# Mutating a minibinder against a TfoX N-terminal domain protein

The target was a TfoX N-terminal domain-containing protein from Burkholderiales, or possibly one domain of it. Its binding site was a patch of strands and loops, with hydrophobic side chains flanked by arginines and lysines.

Target sequence: MPARPLSDEALHLIAAVRDALGERLSAQVEVEERTLFGCHAFMVDGKLCLGVKGEELLVRLPPQQHDATAETPGVRELDPRGGMAGYFWLEPAAYATRAQWEHWIDTALAFNPLAKASPRRAKAATSRSKGTRS

Starting minibinder, 86 residues: ENMLERVLRELREFFPDPSIAADLARRVRARVRPDSTDEQVLQAADRAIEEVREKNRDDPEVVRALDEFSSSVMPSLWIGVLEANQ

A model of the two together, with the target as the first chain:
């Protein structure tokens, strides 16, 4: 199925993320980009690191900092019902300055080697059974 | 709980208007077959959201709820699918 067209704003943000990763990561680190469902995902070492949807930036950050990060203006947790600690959407106001931009990129990249992949089979089943539905 | 059951449950519980949840569920079921993969189920959900959003484009509360579902529940599901495919 063809993906939805990405807006010019999304294409510019994607290019900015790609450039930031290229400046910071050695050539040996594998970065795979996937576009699906109106989102563009940057997978680093097989784990989600950053994403783009429209003008919003998806970041994966240390879950220990979740509550403080969620209070930052222009930042909202990915799933406000809980269960996705450390994942955030950032509006343009949250990354408007160079210092803000570099903070988010650097923090997401620093966390990525510590992040655990989401195994789809046994751990996904455990997470669903532990969720609010059962 | 397979991906279809998970998607249908999330639709029921997220949308306060049961007619919106029912319309989405009907569209998802119409596109999902017994041999559909998890990614194909999520593609069906994404298509259903697009269709219902267009049908209700003049209702800002419905549009807002659909956009919120797309930016919260859908990524919570597709991140796992992407990582499993690595």
């Amino acid at each position: 199925m063809p993906a939805r067209p990405l807006s010019d704003e999304a294409l510019h943000l994607i290019a900015a993320v790609r450039d930031a990763l290229g400046e910071r990561l050695s050539a040996q680190v594998e970065v795979e980009e996937r576009t699906l469902f109106g989102c563009h995902a940057f997978m680093v070492d097989g784990k989600l690191c950053l994403g783009v949807k429209g003008e919003e930036l998806l970041v994966r950050l240390p879950p220990q900092q979740h509550d403080a990060t969620a209070e930052t203006p222009g930042v909202r947790e990915l799933d406000p019902r809980g269960g996705m600690a450390g994942y955030f959407w950032l509006e343009p106001a949250a990354y408007a300055t160079r210092a803000q931009w570099e903070h988010w990129i650097d923090t997401a990249l620093a966390f990525n080697p510590l992040a655990k992949a989401s195994p789809r089979r046994a751990k996904a089943a455990t997470s669903r059974s532990k969720g609010t539905r059962s | 709980e397979n991906m279809l059951e998970r998607v249908l449950r999330e639709l029921r519980e997220f949308f306060p208007d049961p007619s919106i949840a029912a319309d989405l569920a009907r569209r998802v079921r119409a596109r999902v077959r017994p041999d559909s993969t998890d990614e194909q189920v999520l593609q069906a959900a994404d298509r259903a959201i697009e269709e219902v959003r267009e049908k209700n484009r003049d209702d800002p509360e419905v549009v807002r709820a659909l956009d919120e579902f797309s930016s919260s529940v859908m990524p919570s599901l597709w991140i796992g699918v992407l990582e499993a495919n690595q």

The binder's fourth helix lay across the target's strands, presenting Trp78, Ile79, Leu82 and Glu83, while its third helix met target Phe37. Each mutant was compared with the baseline, meaning the best design so far. All structures and binding effects here were model predictions, and experiments might show something different.

1. Following Glu1Lys, the binder was predicted to bind about as strongly as before. Neither side chain at the binder's N-terminus made steady contact with the target, which probably explained why reversing the charge mattered little. The starting design remained the baseline.

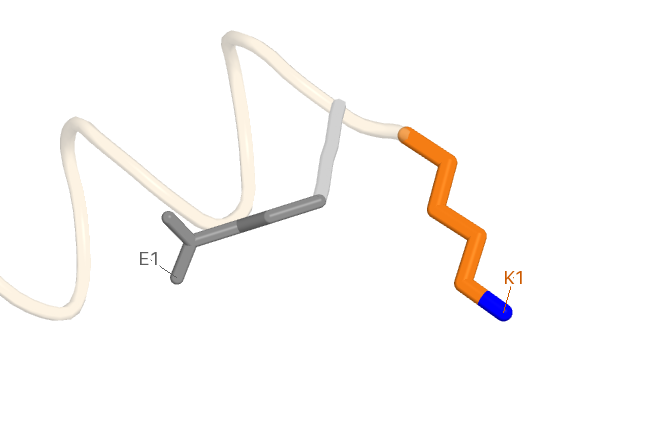
Glu1Lys, with the old side chain in gray and the new in orange; target residues, blue in these close-ups, were too distant to draw here. Throughout, dashed lines are the polar contacts of just the one model drawn; a bond that most other predictions lack is treated as absent in the text.

2. The interaction made by the Leu42Val mutant lost much of its predicted strength against the baseline. Both residues touched target Phe37 from helix 3, but valine is shorter and less suited to a helix. It may have covered the ring less well or unsettled the binder's fold.

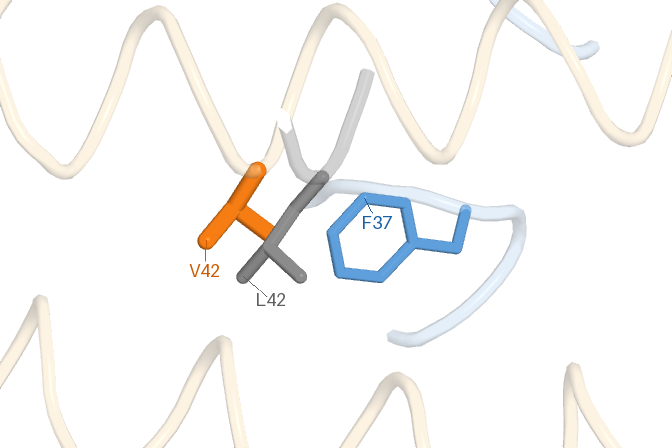
Leu42Val beside target Phe37.

3. Against the baseline, Asp46Arg was predicted to make a far poorer binder. This helix 3 position kept its contact with target Phe37 but gave up a salt bridge to target Arg4. Replacing that arginine's acidic partner with another positive charge was a likely cause.

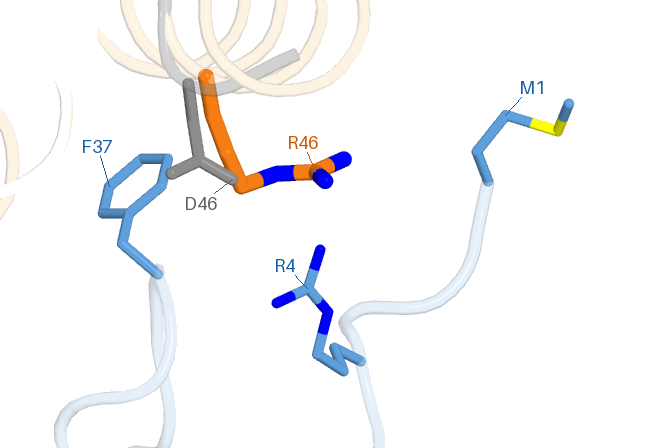
Asp46Arg with target Met1, Arg4 and Phe37.

4. When Glu83Asp was tried, the baseline remained the better predicted binder. From helix 4, glutamate had formed a salt bridge with target Arg60, touched target Lys47 and hydrogen-bonded to the target backbone at Leu48 and Ser118. Aspartate merely rested against Ser118, suggesting that the same charge on a shorter side chain could not reach those partners.

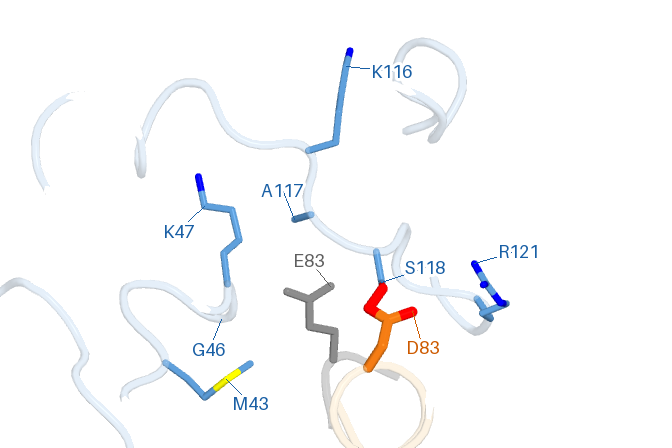
Glu83Asp among target residues including Lys47 and Ser118.

5. With Leu82Trp installed, the design was modelled as an inferior binder. Leucine, near the end of helix 4, had nestled against target Arg34, Leu36 and Met43. Tryptophan traded Leu36 for target Glu32, and binder Gln86 lost its hydrogen bond to that glutamate. The broad ring perhaps fitted this spot less neatly.

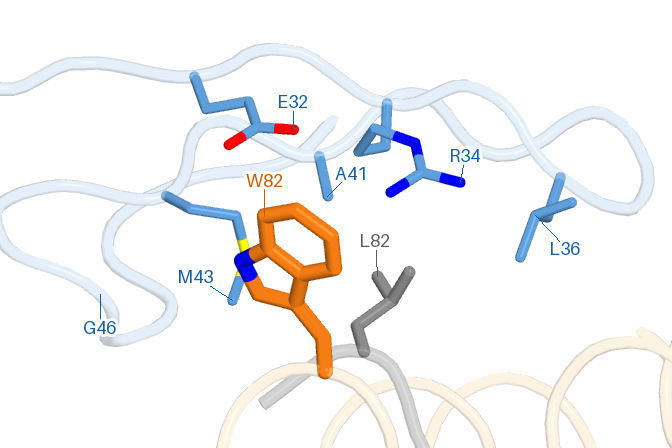
Leu82Trp with target Glu32, Arg34, Leu36 and Met43.

6. Following Ser76Val, the binder was expected to hold the target about as tightly as before, and the mutation was not kept. Serine on helix 4 had touched target Met84, and valine also reached target Leu78 and Asp79. Losses elsewhere, including binder Glu83's hydrogen bond to the target Ser118 backbone, may have offset the added contact.

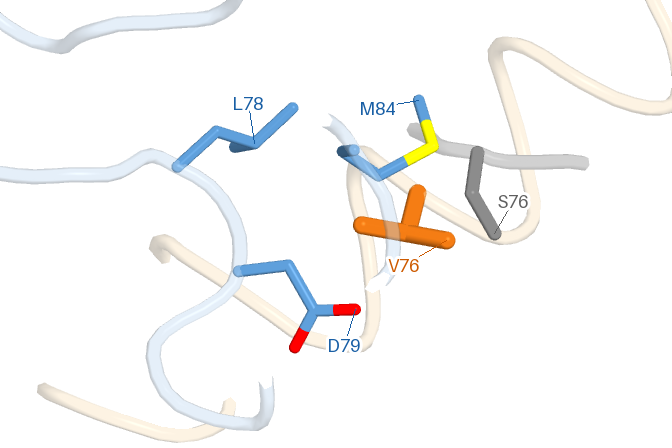
Ser76Val with target Leu78, Asp79 and Met84.

7. The interaction made by the Arg33Ser mutant roughly kept the baseline's computed strength. Neither residue engaged the target steadily from this binder loop, so there was apparently little to gain or lose. The baseline stood.

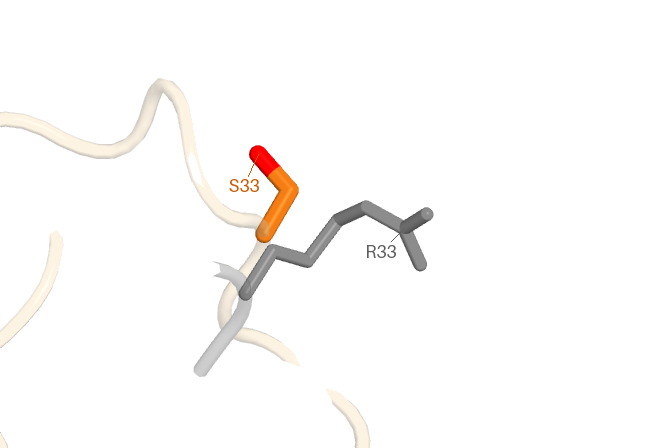
Arg33Ser, with no target residue near enough to draw.

8. Against the baseline, Glu83Tyr was predicted to leave a much poorer binder. The ring lay against target Arg60, Met84 and Tyr87, but glutamate's salt bridge and its hydrogen bonds to the target backbone were gone. Neutral aromatic contact seemed a poor substitute for a well-placed carboxylate.

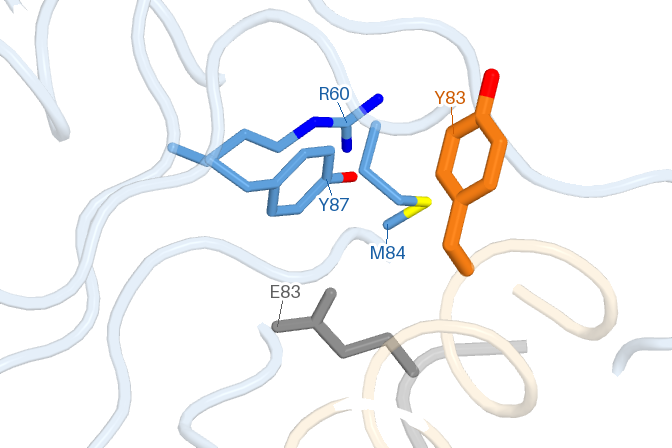
Glu83Tyr with target Arg60, Met84 and Tyr87.

9. With Ser76Ile installed, the design came out as an inferior binder in the prediction. It adopted a different pose, in which position 76 left target Met84 for target Arg34, Leu36, Ala41 and Met43. Since valine had been tolerated, isoleucine's extra bulk may have been too much for the original arrangement.

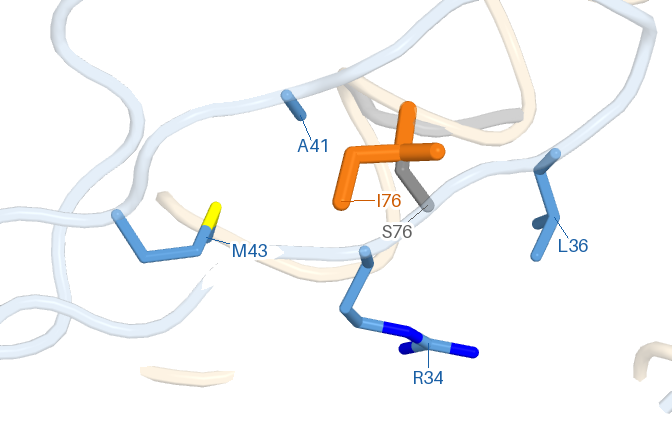
Ser76Ile, with the old binder laid onto the new pose, near target Arg34, Leu36, Ala41 and Met43.

10. Once Ser72Lys was made, the baseline was still the better binder by computation. The helix 4 serine had only grazed target Leu78, Asp79 and Pro80, and lysine found no steady partner. The cost may have been indirect, as neighboring binder Ser71 lost its backbone hydrogen bond to target Trp89.

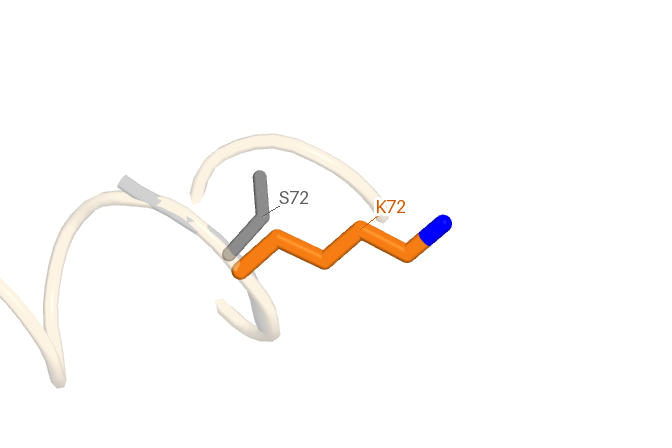
Ser72Lys, with no target residue close enough to show.

11. Following Arg6Leu, the binder was predicted to bind far more strongly. Arginine on helix 1 had made no steady target contact, whereas leucine leaned against target Arg121, which also gained a salt bridge from binder Glu10. Removing a positive charge plausibly eased the approach of the target's basic tail. Elsewhere, binder Glu39 picked up target Leu36 and binder Pro75 met target Trp89. This mutant became the baseline.

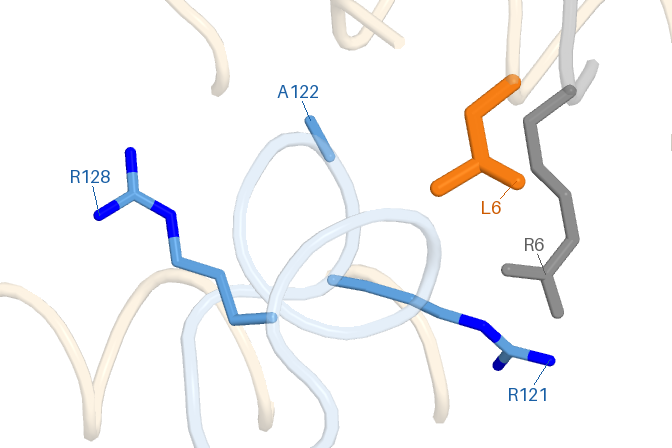
Arg6Leu with target Arg121, Ala122 and Arg128.

12. The interaction made by the Ser71Asp mutant had about the same predicted strength as the new baseline. On helix 4, aspartate preserved the backbone hydrogen bond to target Trp89 and added salt bridges to target Lys53 and Arg76. Meanwhile, binder Asp38 and Ala84 lost hold of target Arg120, possibly cancelling any benefit. The mutation was not carried forward.

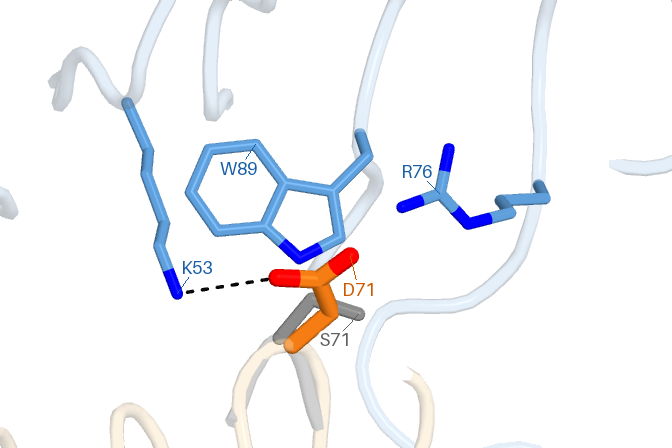
Ser71Asp with target Lys53, Arg76 and Trp89.

13. Against the baseline, Glu83Arg was predicted to give a far poorer binder. The salt bridge to target Arg60 became a close encounter between positive charges, the hydrogen bond to the target Leu48 backbone vanished, and the pose shifted. Together with aspartate and tyrosine, this suggested that the position needed both glutamate's charge and its length.

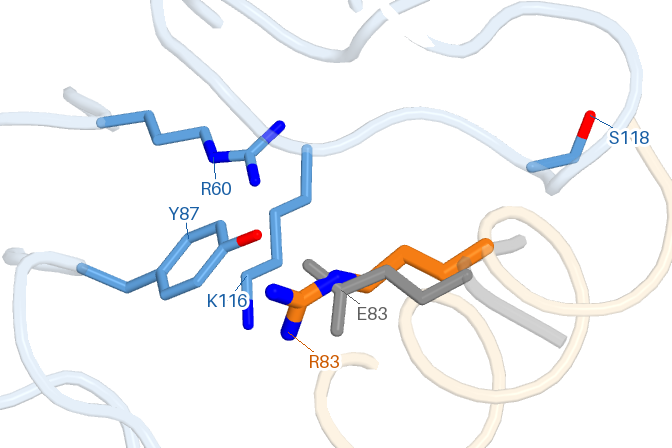
Glu83Arg with target Arg60, Tyr87, Lys116 and Ser118.

14. When Met74Phe went in, the baseline was by far the better predicted binder. Methionine on helix 4 had lain against target Phe37, while phenylalanine met target Leu36 in a shifted pose. A rigid ring probably could not follow the path of the flexible methionine.

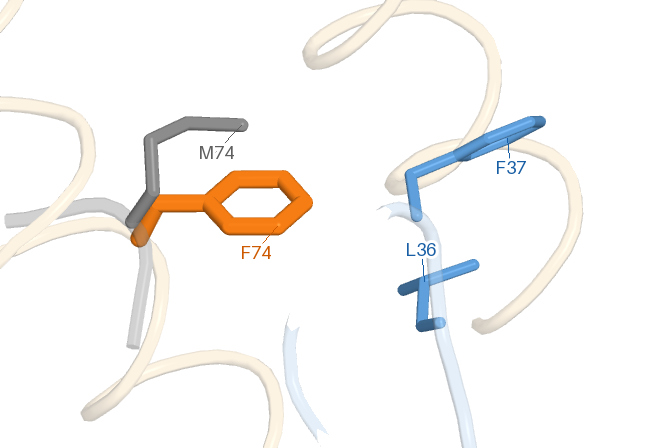
Met74Phe beside target Leu36 and Phe37.

15. With Leu82Val installed, the design was computed to be a far inferior binder. Valine still touched target Arg34 and Met43, so its own partners did not explain the drop, although other binder residues lost their hold on target Arg121. With tryptophan also disfavored, leucine's intermediate size and shape seemed the best fit.

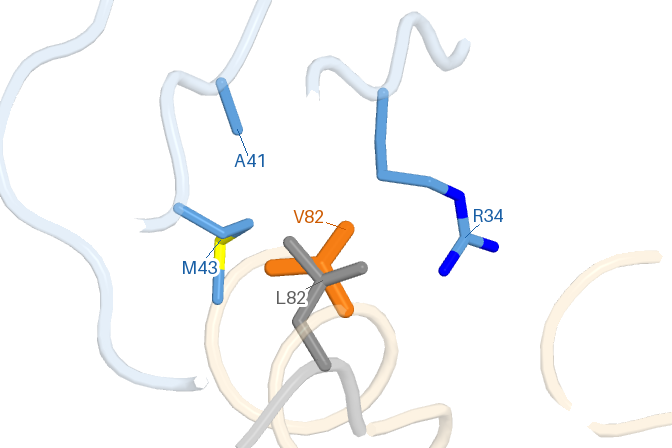
Leu82Val with target Arg34, Ala41 and Met43.

16. Following Glu1Val, the binder was predicted to bind more weakly. In this baseline, glutamate brushed target Ala122 and Lys123, while valine had no steady contact. Binder Leu6 also lost target Arg121, and binder Met74 lost target Phe37. Lysine had been tolerated here in the starting design, and the faint local contacts offered no clear explanation.

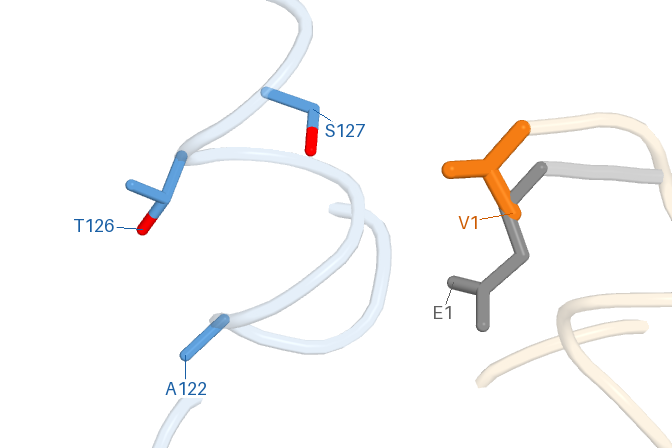
Glu1Val with target Ala122, Thr126 and Ser127.

17. The interaction made by the Pro75Val mutant gained predicted strength over the baseline. Valine kept proline's contacts with target Leu78 and Trp89 and added target Cys39. It may have filled this hydrophobic patch better while giving helix 4 the backbone hydrogen-bond donor that proline lacks. Binder Ala45 and Asp46 also formed new interactions with target Phe37, though the links to target Arg121 disappeared. Pro75Val joined Arg6Leu in the baseline.

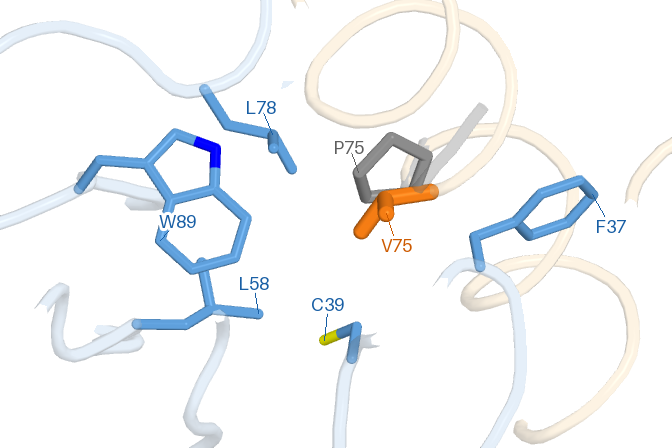
Pro75Val with target Phe37, Cys39, Leu58, Leu78 and Trp89.

18. Against that baseline, Lys55Leu was predicted to leave binding essentially unchanged, and it was not kept. Neither residue at this helix 3 position held a steady target contact. Swapping a positive charge for leucine was evidently no general recipe.

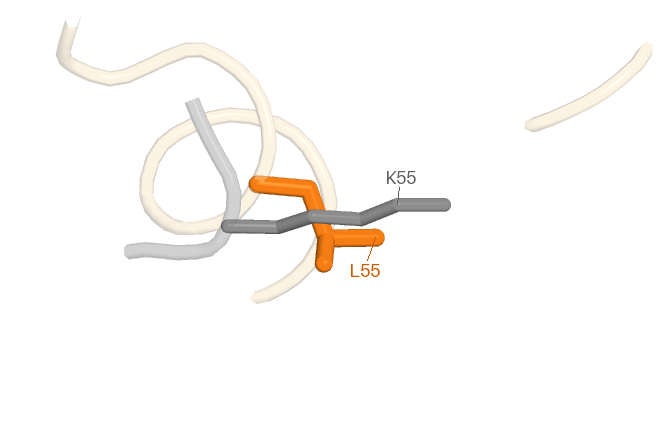
Lys55Leu, with no target residue within drawing range.

19. When Glu50Arg was introduced, the baseline was roughly matched as a predicted binder and stayed in place. The helix 3 glutamate's salt bridge to target Arg4 gave way to a hydrogen bond with the target Pro2 backbone. Binder Arg53 also no longer sat close to target Arg4, so the new bond and reduced repulsion may have balanced the loss.

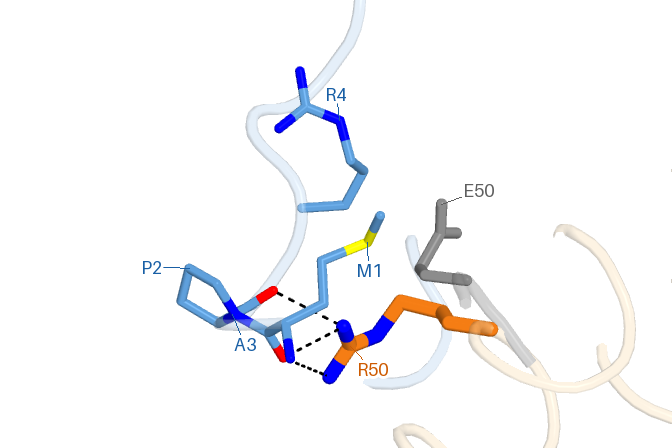
Glu50Arg with target Met1, Pro2, Ala3 and Arg4.

The best design carried Arg6Leu and Pro75Val. It was predicted to bind far better than the starting design, with a confidently modelled interface.

Final sequence: ENMLELVLRELREFFPDPSIAADLARRVRARVRPDSTDEQVLQAADRAIEEVREKNRDDPEVVRALDEFSSSVMVSLWIGVLEANQ

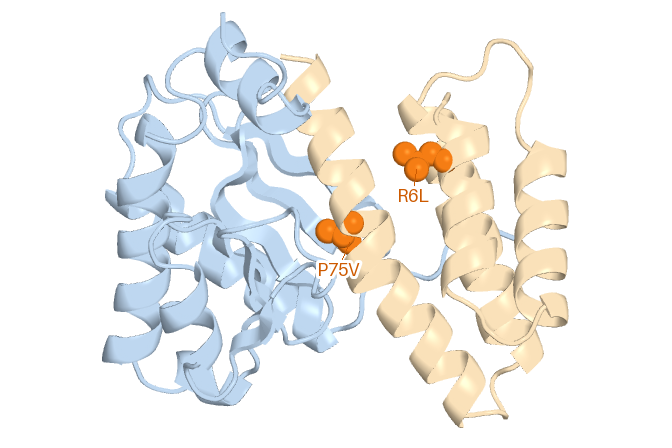
The final complex, with the target in pale blue, the binder in pale orange, and binder Leu6 and Val75 as orange spheres.

The predictions favored a binder that laid a closely fitted hydrophobic helix across the target's strands. That meant flexible Met74 against target Phe37, valine over proline at 75 beside target Cys39, Leu78 and Trp89, and leucine at 82 against target Arg34 and Met43. Binder Trp78 and Ile79 sat at the heart of this face, though neither was mutated. On helix 3, leucine at 42 was much preferred to valine beside target Phe37.

They also favored acidic residues in particular places: Glu83, long enough to reach target Arg60 and the target Leu48 backbone, and aspartate over arginine at binder position 46. Leucine in place of arginine at binder position 6 gave the largest predicted gain, although its contact with target Arg121 did not persist. The changes to avoid in the binder were positive charges at 46, 72 or 83, a shorter or aromatic residue at 83, rings at 74 or 82, isoleucine at 76, and valine at 1, 42 or 82.